A glutamate set among aromatic and aliphatic side chains marks a helical surface of the CipC-like antibiotic response protein from Mucoromycotina. This surface, which also offers lysines and a stretch of small residues, is the target for a nanobody. All structures and outcomes here are computed predictions, and no binding has been measured.

Target sequence: MTHHEETYNRLQNIDKANEEEHKSEWTHELLAGAAGFEALHLLNKKKKAEGQEVDHALAKELLAGFASASVDGFVESKGMNWIDKQKAKHHAKEEAEKLYSNETGFQF

Starting nanobody: QLQLVESGGGLVQAGGSMRLSCAASRNIFRMIMGWHRQAPGKQRELVAKIYYKITEYADSVKGRFTISRDNTKNTVYLQMNSLKVEDTAVYYCAADSVLTDYEYWGQGTQVTVSS

Structure prediction before any mutation:
Amino acid sequence: MTHHEETYNRLQNIDKANEEEHKSEWTHELLAGAAGFEALHLLNKKKKAEGQEVDHALAKELLAGFASASVDGFVESKGMNWIDKQKAKHHAKEEAEKLYSNETGFQF
Amino acid sequence: QLQLVESGGGLVQAGGSMRLSCAASRNIFRMIMGWHRQAPGKQRELVAKIYYKITEYADSVKGRFTISRDNTKNTVYLQMNSLKVEDTAVYYCAADSVLTDYEYWGQGTQVTVSS
């Protein structure tokens, strides 16, 4: 299990009612890592479902959108109001691109 | 375990409208939710899916159907407008997680569009 996958699984287990218990643990950087991981999986699910290759320019656009949506979704569903969403989204896009590059060999 | 229960199906005249509902047994906010349909003798096909605010539709239903969700009620909806006889099918609610290819399915609800 990768570090990103472990972080993602821990984030999924956060309860909105326990905000103060996990506030000090979760930074915008850790959330961004989890969101970037989710974005890559969303891209891969889309590629699999459509049975087609996605060129790298389109992949970059999709990853940015998925990463941004993932940050918004986690912050809203987990009650993470201390998170700087703009910093988290920026970092999540960068993490998603890094993970994509590691998987495909393509550098943006 | 996630349980899904569809409702809202029935008989409707062509050109009419119908809304399907899918009640989930637990929080669905982080799930990819979708509607599929299966007409007699045909393969089950995707109709619409939603993840957070991201939606996708089959070409055959674009502009006529709208998928939505109410996370406070753990419910997903399919608003079907301008119904055609070819929309006749059993409609299934489905859920999938992002990390895995889990598929949770409801029992289905019959939609019959009469001319």

Numbering runs sequentially along each chain, without an antibody scheme. At the start, the target's glutamate, Glu38, meets all three binding loops of the nanobody: Arg30 of CDR1 forms a salt bridge, Tyr51 of CDR2 makes a hydrogen bond, and Val98 of CDR3 rests against it. Each candidate is made from and compared with the baseline, the best design so far.

## Candidate 1: Tyr52Gln + Leu99Val

Tyr52 in CDR2 lies over the target's Ala69 and Gly73, while Leu99 in CDR3 sits against an aromatic cluster of target residues, Tyr8, Phe37 and His41. The pair of swaps is predicted to strengthen binding, and both enter the baseline.

Gln52 keeps only the Ala69 contact, but Val99 still reaches the whole cluster. Binder Arg30 gains a hydrogen bond to target Tyr8, although binder Thr100 and Asp101 lose links to target Lys45 and Lys48, respectively. Smaller side chains may let the loops settle more comfortably, but neither swap can be credited alone.

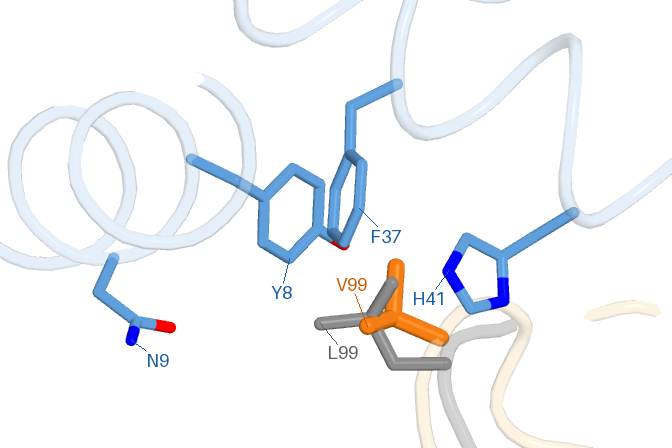
Leu99Val, with the old side chain gray, the new one orange, and target Tyr8, Asn9, Phe37 and His41 blue. Here and below, any dashes link polar atoms that lie close in one sampled model; the text counts only contacts that most of the models share.

## Candidate 2: Arg30Ser + Asp96Gly

Besides pairing with Glu38, Arg30 hydrogen-bonds to target Tyr8 and Gln12 and lies along Gly73, Phe74 and Ser77. Asp96 in CDR3 forms a salt bridge with target Lys45. Predicted binding is much weaker with these swaps.

No reliable bound arrangement emerges. Neither replacement is charged, so lost electrostatic pairing in both loops is a plausible cause.

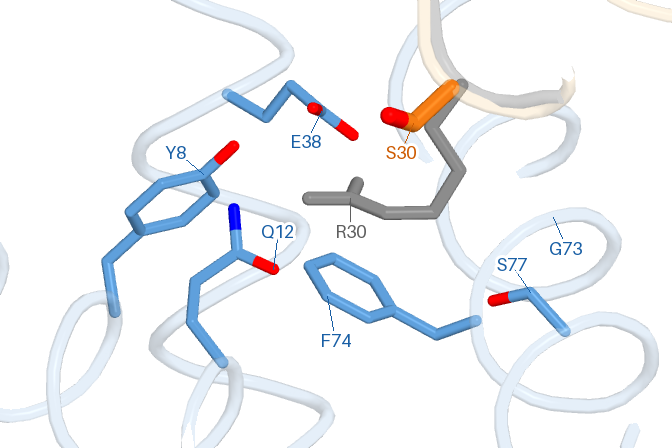
Arg30Ser overlaid on the baseline pose, near target Tyr8, Gln12, Glu38 and Phe74.

## Candidate 3: Tyr51Val + Val98Ser

Tyr51 hydrogen-bonds to target Glu38 and touches Leu42 and Ala69, while binder Val98 also contacts Glu38 and Leu42. This candidate ranks far lower.

Its position on the target is uncertain. Valine lacks tyrosine's reach and hydroxyl, and serine offers little nonpolar surface, so the pair probably leaves both Glu38 and Leu42 poorly covered.

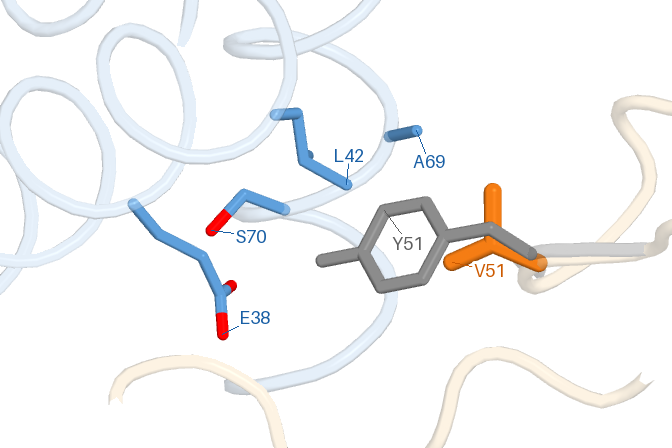
Tyr51Val superimposed on the baseline pose, with target Glu38, Leu42, Ala69 and Ser70.

## Candidate 4: Arg30Pro + Gln52Phe

Arg30 supplies the polar network around target Glu38, whereas Gln52 touches only target Ala69. The swaps are predicted to weaken binding greatly.

The complex cannot be modelled with confidence. Proline has none of arginine's hydrogen-bond donors and may distort CDR1. That seems likelier to matter than the phenylalanine, since the starting design accommodates a ring at position 52.

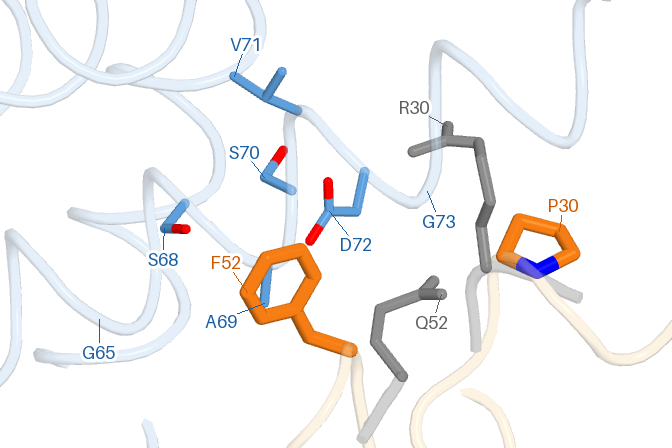
Arg30Pro + Gln52Phe overlaid on the baseline pose, beside target Gly65, Ala69, Asp72 and Gly73.

## Candidate 5: Phe29Asp + Arg30Glu

Phe29 in CDR1 rests on target Gly73, Glu76 and Ser77, and its neighbour Arg30 pairs with target Glu38. With acids at both positions, the nanobody is predicted to bind far more weakly.

No dependable pose is found. Charge repulsion is a reasonable inference, because the new carboxylates would face a surface already bearing Glu38 and Glu76.

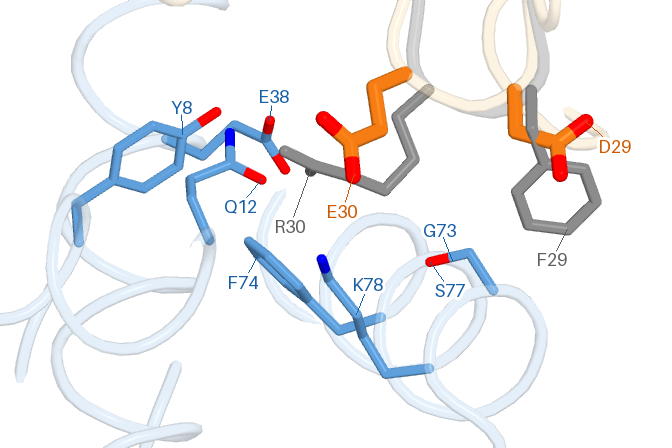
Phe29Asp + Arg30Glu placed on the baseline pose, with target Tyr8, Gln12, Glu38 and Ser77.

## Candidate 6: Ile32Val + Val99Leu

Ile32 in CDR1 leans on target Leu42, and Val99 meets the target's aromatic cluster. The candidate ranks lower than the baseline.

Val32 only grazes Leu42, while Leu99 retains the aromatic contacts. CDR3 gains backbone hydrogen bonds to target Lys45 and a salt bridge to Lys48. Looser packing at position 32, extra bulk at 99, or both may outweigh these gains.

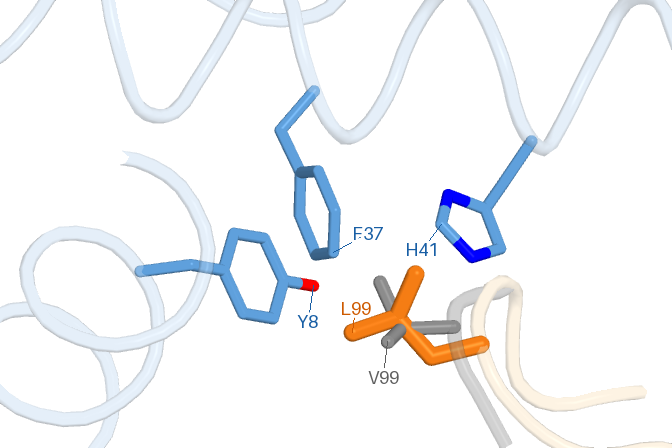
Val99Leu against target Tyr8, Phe37 and His41.

## Candidate 7: Phe29Tyr + Tyr51Val

Phe29 covers target Gly73, Glu76 and Ser77, and Tyr51 spans target Glu38, Leu42 and Ala69. Exchanging them is predicted to weaken binding sharply.

The binding geometry is unresolved. Tyr51Val has now accompanied this result with different partners, which casts suspicion on losing the tyrosine without clearing the added hydroxyl at position 29.

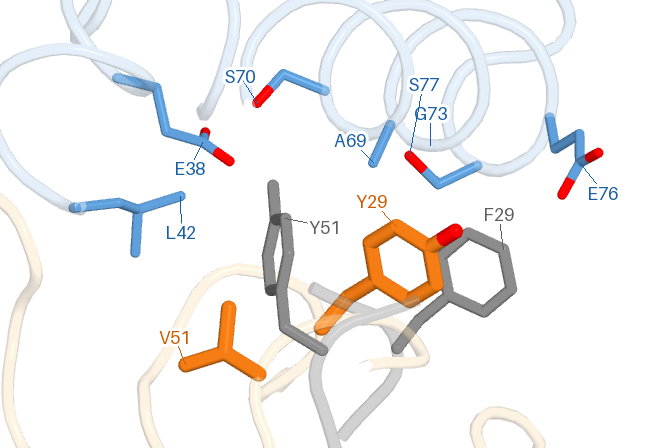
Phe29Tyr + Tyr51Val with target Glu38, Leu42, Ala69, Glu76 and Ser77.

## Candidate 8: Glu56Asn + Val99Met

Glu56 in CDR2 forms a salt bridge with target Lys46 but also lies near the like-charged target Glu50. Val99 sits at the aromatic cluster. Predicted binding is weaker after the swaps.

Asn56 makes no lasting contact, while Met99 touches the cluster and target Glu38. Neutralizing position 56 may sacrifice more attraction than it relieves repulsion, and flexible methionine may be costlier to hold in place than valine.

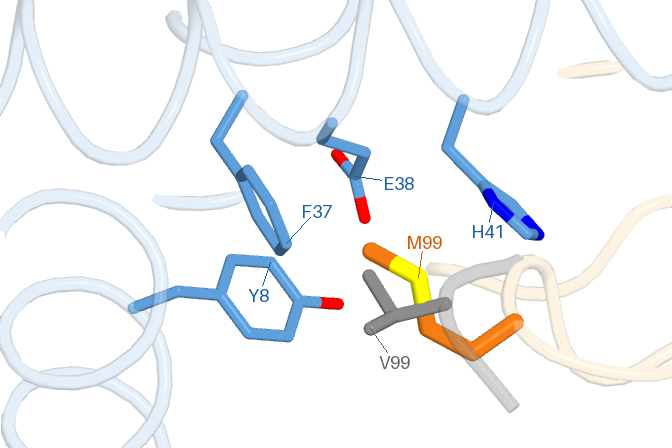
Val99Met among target Tyr8, Phe37, Glu38 and His41.

## Candidate 9: Arg30Gln + Tyr51Asn

Arg30 and Tyr51, the binder's polar partners for target Glu38, both become amides. The resulting nanobody ranks far lower.

It has no convincing placement on the target. Amides can donate hydrogen bonds, but these are shorter than the originals and carry no charge, suggesting that polarity alone does not satisfy Glu38.

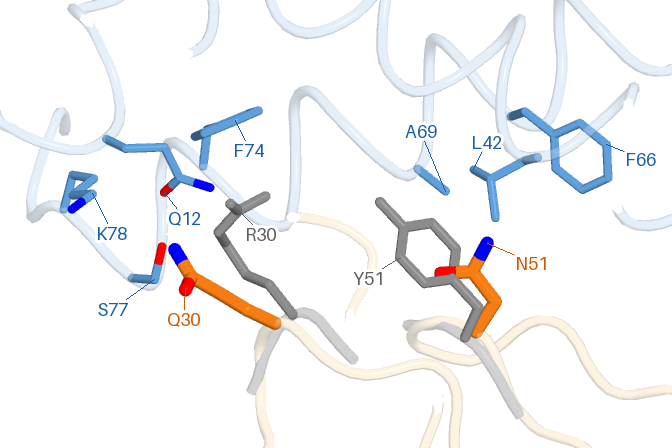
Arg30Gln + Tyr51Asn overlaid on the baseline pose, near target Gln12, Leu42, Ala69 and Phe74.

## Candidate 10: Glu56His + Val99Met

Glu56 pairs with target Lys46, and Val99 contacts target Tyr8, Phe37 and His41. This version is predicted to bind much more weakly.

His56 finds no steady partner, Met99 again adds target Glu38, and binder Ile54 slips off target Ala69. Only position 56 differs from candidate 8, so histidine appears less suitable than asparagine, perhaps because its ring is harder to accommodate.

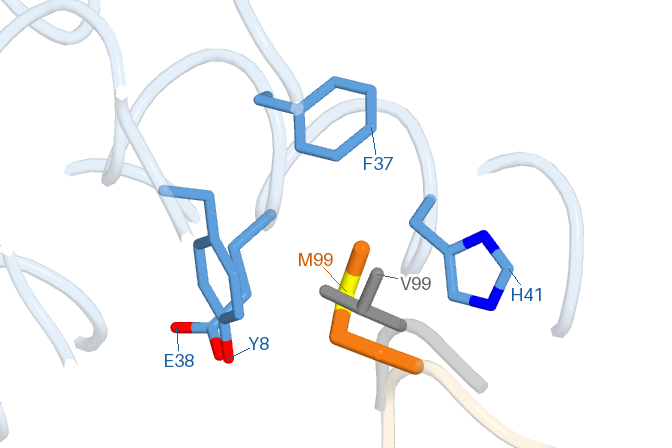
Val99Met beside target Tyr8, Phe37, Glu38 and His41.

## Candidate 11: Phe29Tyr + Arg30Gln

Both original residues lie against target Gly73 and Ser77, and Arg30 also bonds to target Tyr8, Gln12 and Glu38. Predicted binding is far weaker.

As with every replacement of Arg30, no trustworthy pose results. The pattern suggests a need for arginine's long, charged side chain, although a second swap is always present.

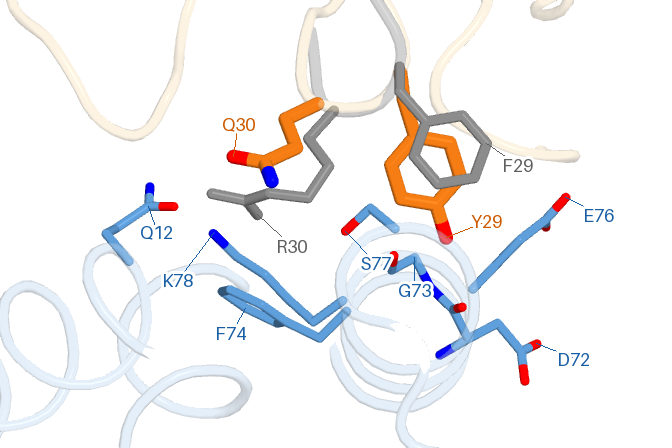
Phe29Tyr + Arg30Gln superimposed on the baseline pose, with target Gln12, Gly73, Phe74, Glu76 and Ser77.

## Candidate 12: Phe29Met + Val99Gly

Phe29 lies across target Gly73, Glu76 and Ser77, while Val99 nestles against the aromatic cluster. Together, these swaps are predicted to weaken binding severely.

Met29 loses Gly73, Gly99 scarcely reaches target Tyr8 and Phe37, and binder Arg30 loses its hydrogen bond to Tyr8. Glycine probably leaves the cluster uncovered and loosens CDR3, though the methionine may contribute too.

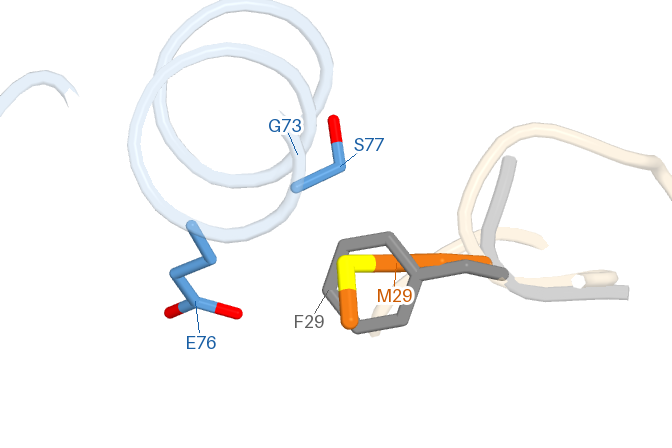
Phe29Met over target Gly73, Glu76 and Ser77.

## Candidate 13: Ile32Tyr + Asp96Asn

Ile32 touches target Leu42, and Asp96 balances the charge of target Lys45. The candidate is predicted to bind more weakly.

Tyr32 maintains the Leu42 contact, but Asn96 has no stable partner, and binder Arg30 parts from target Ser77. Asparagine preserves aspartate's shape without its charge, making the missing salt bridge a likely contributor.

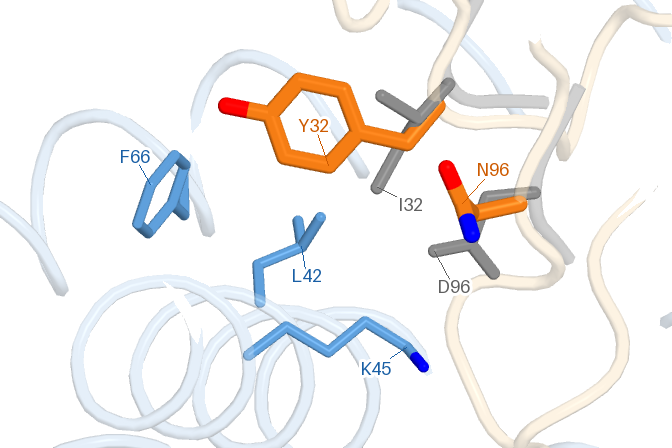
Ile32Tyr + Asp96Asn with target Leu42, Lys45 and Phe66.

## Candidate 14: Ile54Asn + Val99Tyr

Ile54 in CDR2 covers the target's nonpolar Phe66 and Ala69, and Val99 adjoins the aromatic cluster. This combination ranks much lower.

No clear docking arrangement appears. Asparagine is probably a poor match for the hydrophobic patch, and tyrosine may crowd the space that valine occupies.

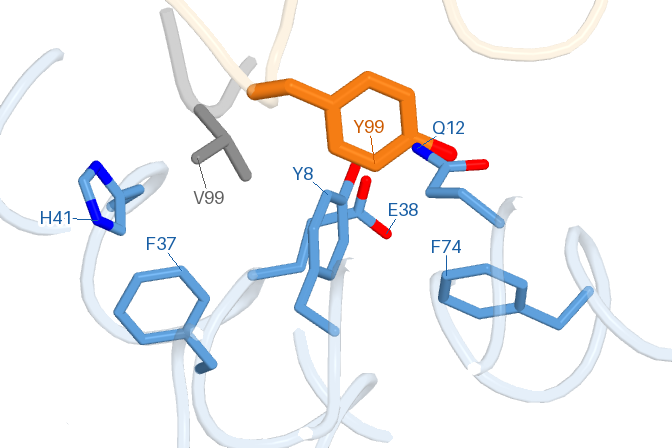
Val99Tyr overlaid on the baseline pose, among target Tyr8, Phe37, Glu38 and His41.

## Candidate 15: Phe29Arg + Ile54Asn

Phe29 contacts target Gly73, Glu76 and Ser77, and Ile54 contacts target Phe66 and Ala69. With both replaced, predicted binding is much weaker.

Arg29 keeps only Ser77 and forms no salt bridge with Glu76, while Asn54 merely brushes Ala69. Binder Arg30 loses its hydrogen bonds to target Tyr8 and Gln12. Reduced hydrophobic burial and a disturbed arginine network could both be responsible.

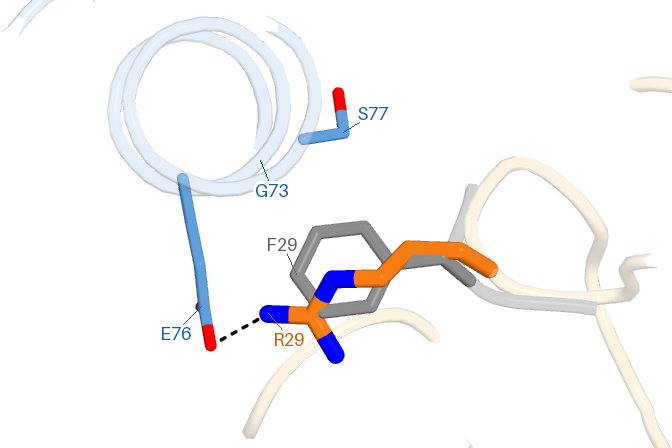
Phe29Arg beside target Gly73, Glu76 and Ser77.

## Candidate 16: Val99Leu + Thr100Ser

In CDR3, Val99 meets the aromatic cluster and Thr100 only skims target Lys45. These conservative swaps are predicted to weaken binding greatly.

Leu99 keeps the same partners, Ser100 gains a backbone hydrogen bond to Lys45, and binder Ile32 also reaches that lysine. The contacts do not explain the drop.

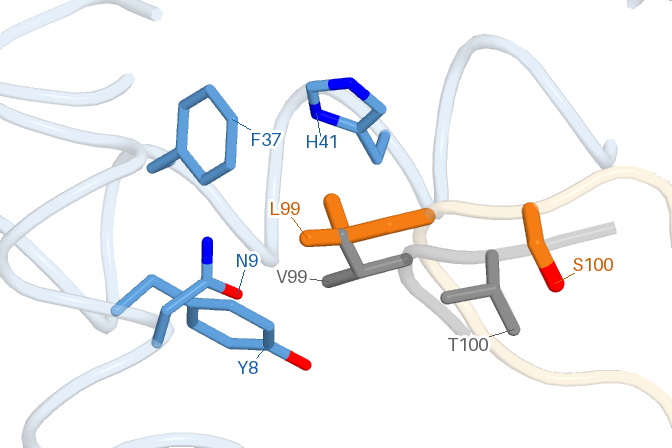
Val99Leu + Thr100Ser near target Tyr8, Asn9, Phe37 and His41.

## Candidate 17: Phe29Thr + Tyr102Lys

Phe29 rests on target Gly73, Glu76 and Ser77, whereas Tyr102 in CDR3 has no persistent target contact. The candidate is predicted to bind far more tightly, and both swaps join the baseline.

Thr29 keeps the same partners, and Lys102 likewise makes no steady contact. Binder framework residue Asn71 gains a hydrogen bond to target Glu76, and binder Val98 gains packing and a backbone hydrogen bond with target Lys45, though binder Ile54 leaves target Ala69. Compact threonine may allow a closer approach to the helix, while lysine might act through overall charge or loop shape. Their contributions cannot be separated.

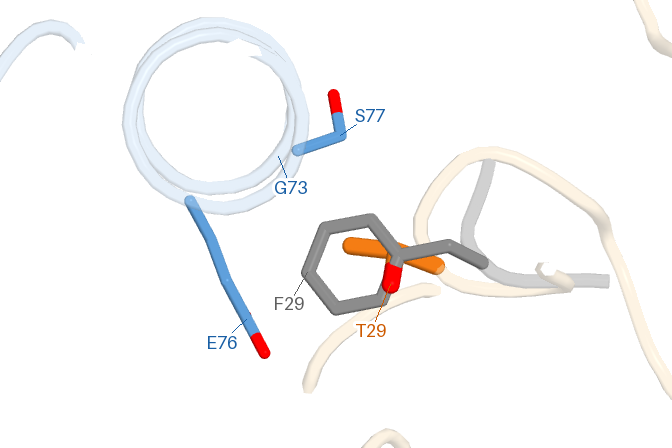
Phe29Thr against target Gly73, Glu76 and Ser77.

## What the target asks of a binder

Candidate 17 is the best design overall. It carries Phe29Thr + Tyr52Gln + Leu99Val + Tyr102Lys, ranks far higher than the start, and has a confidently predicted interface.

Final nanobody: QLQLVESGGGLVQAGGSMRLSCAASRNITRMIMGWHRQAPGKQRELVAKIYQKITEYADSVKGRFTISRDNTKNTVYLQMNSLKVEDTAVYYCAADSVVTDKEYWGQGTQVTVSS

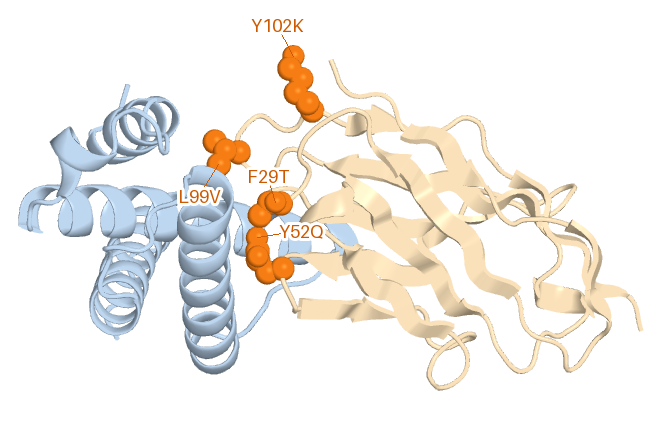
The final complex, with the target pale blue, the binder pale orange, and side chains that differ from the start as orange spheres.

Because every swap comes paired with another, preferences at single positions remain inferences. The predictions favor a binder that surrounds target Glu38 with an arginine at position 30 and a tyrosine at 51. Around this polar centre they favor aliphatic side chains: Ile32 and Val98 on target Leu42, Ile54 on target Phe66, and a compact valine at 99 against target Tyr8, Phe37 and His41. Binder acids complete the site, with Asp96 and Asp101 facing target Lys45 and Glu56 facing target Lys46. Binder positions 29 and 52 need no aromatic ring, as threonine and glutamine serve there alongside Lys102 and Val99.

The predictions argue against replacing Arg30 or Tyr51, placing acids at 29 and 30, neutralizing 56 or 96, making 54 or 98 polar, and either enlarging or removing the side chain at 99. Extra hydrogen bonds to target Lys45 are a poor guide by themselves, since they also appear in lower-ranked candidates. The favored designs keep the polar network at Glu38 and its hydrophobic surroundings intact while carrying less bulk nearby.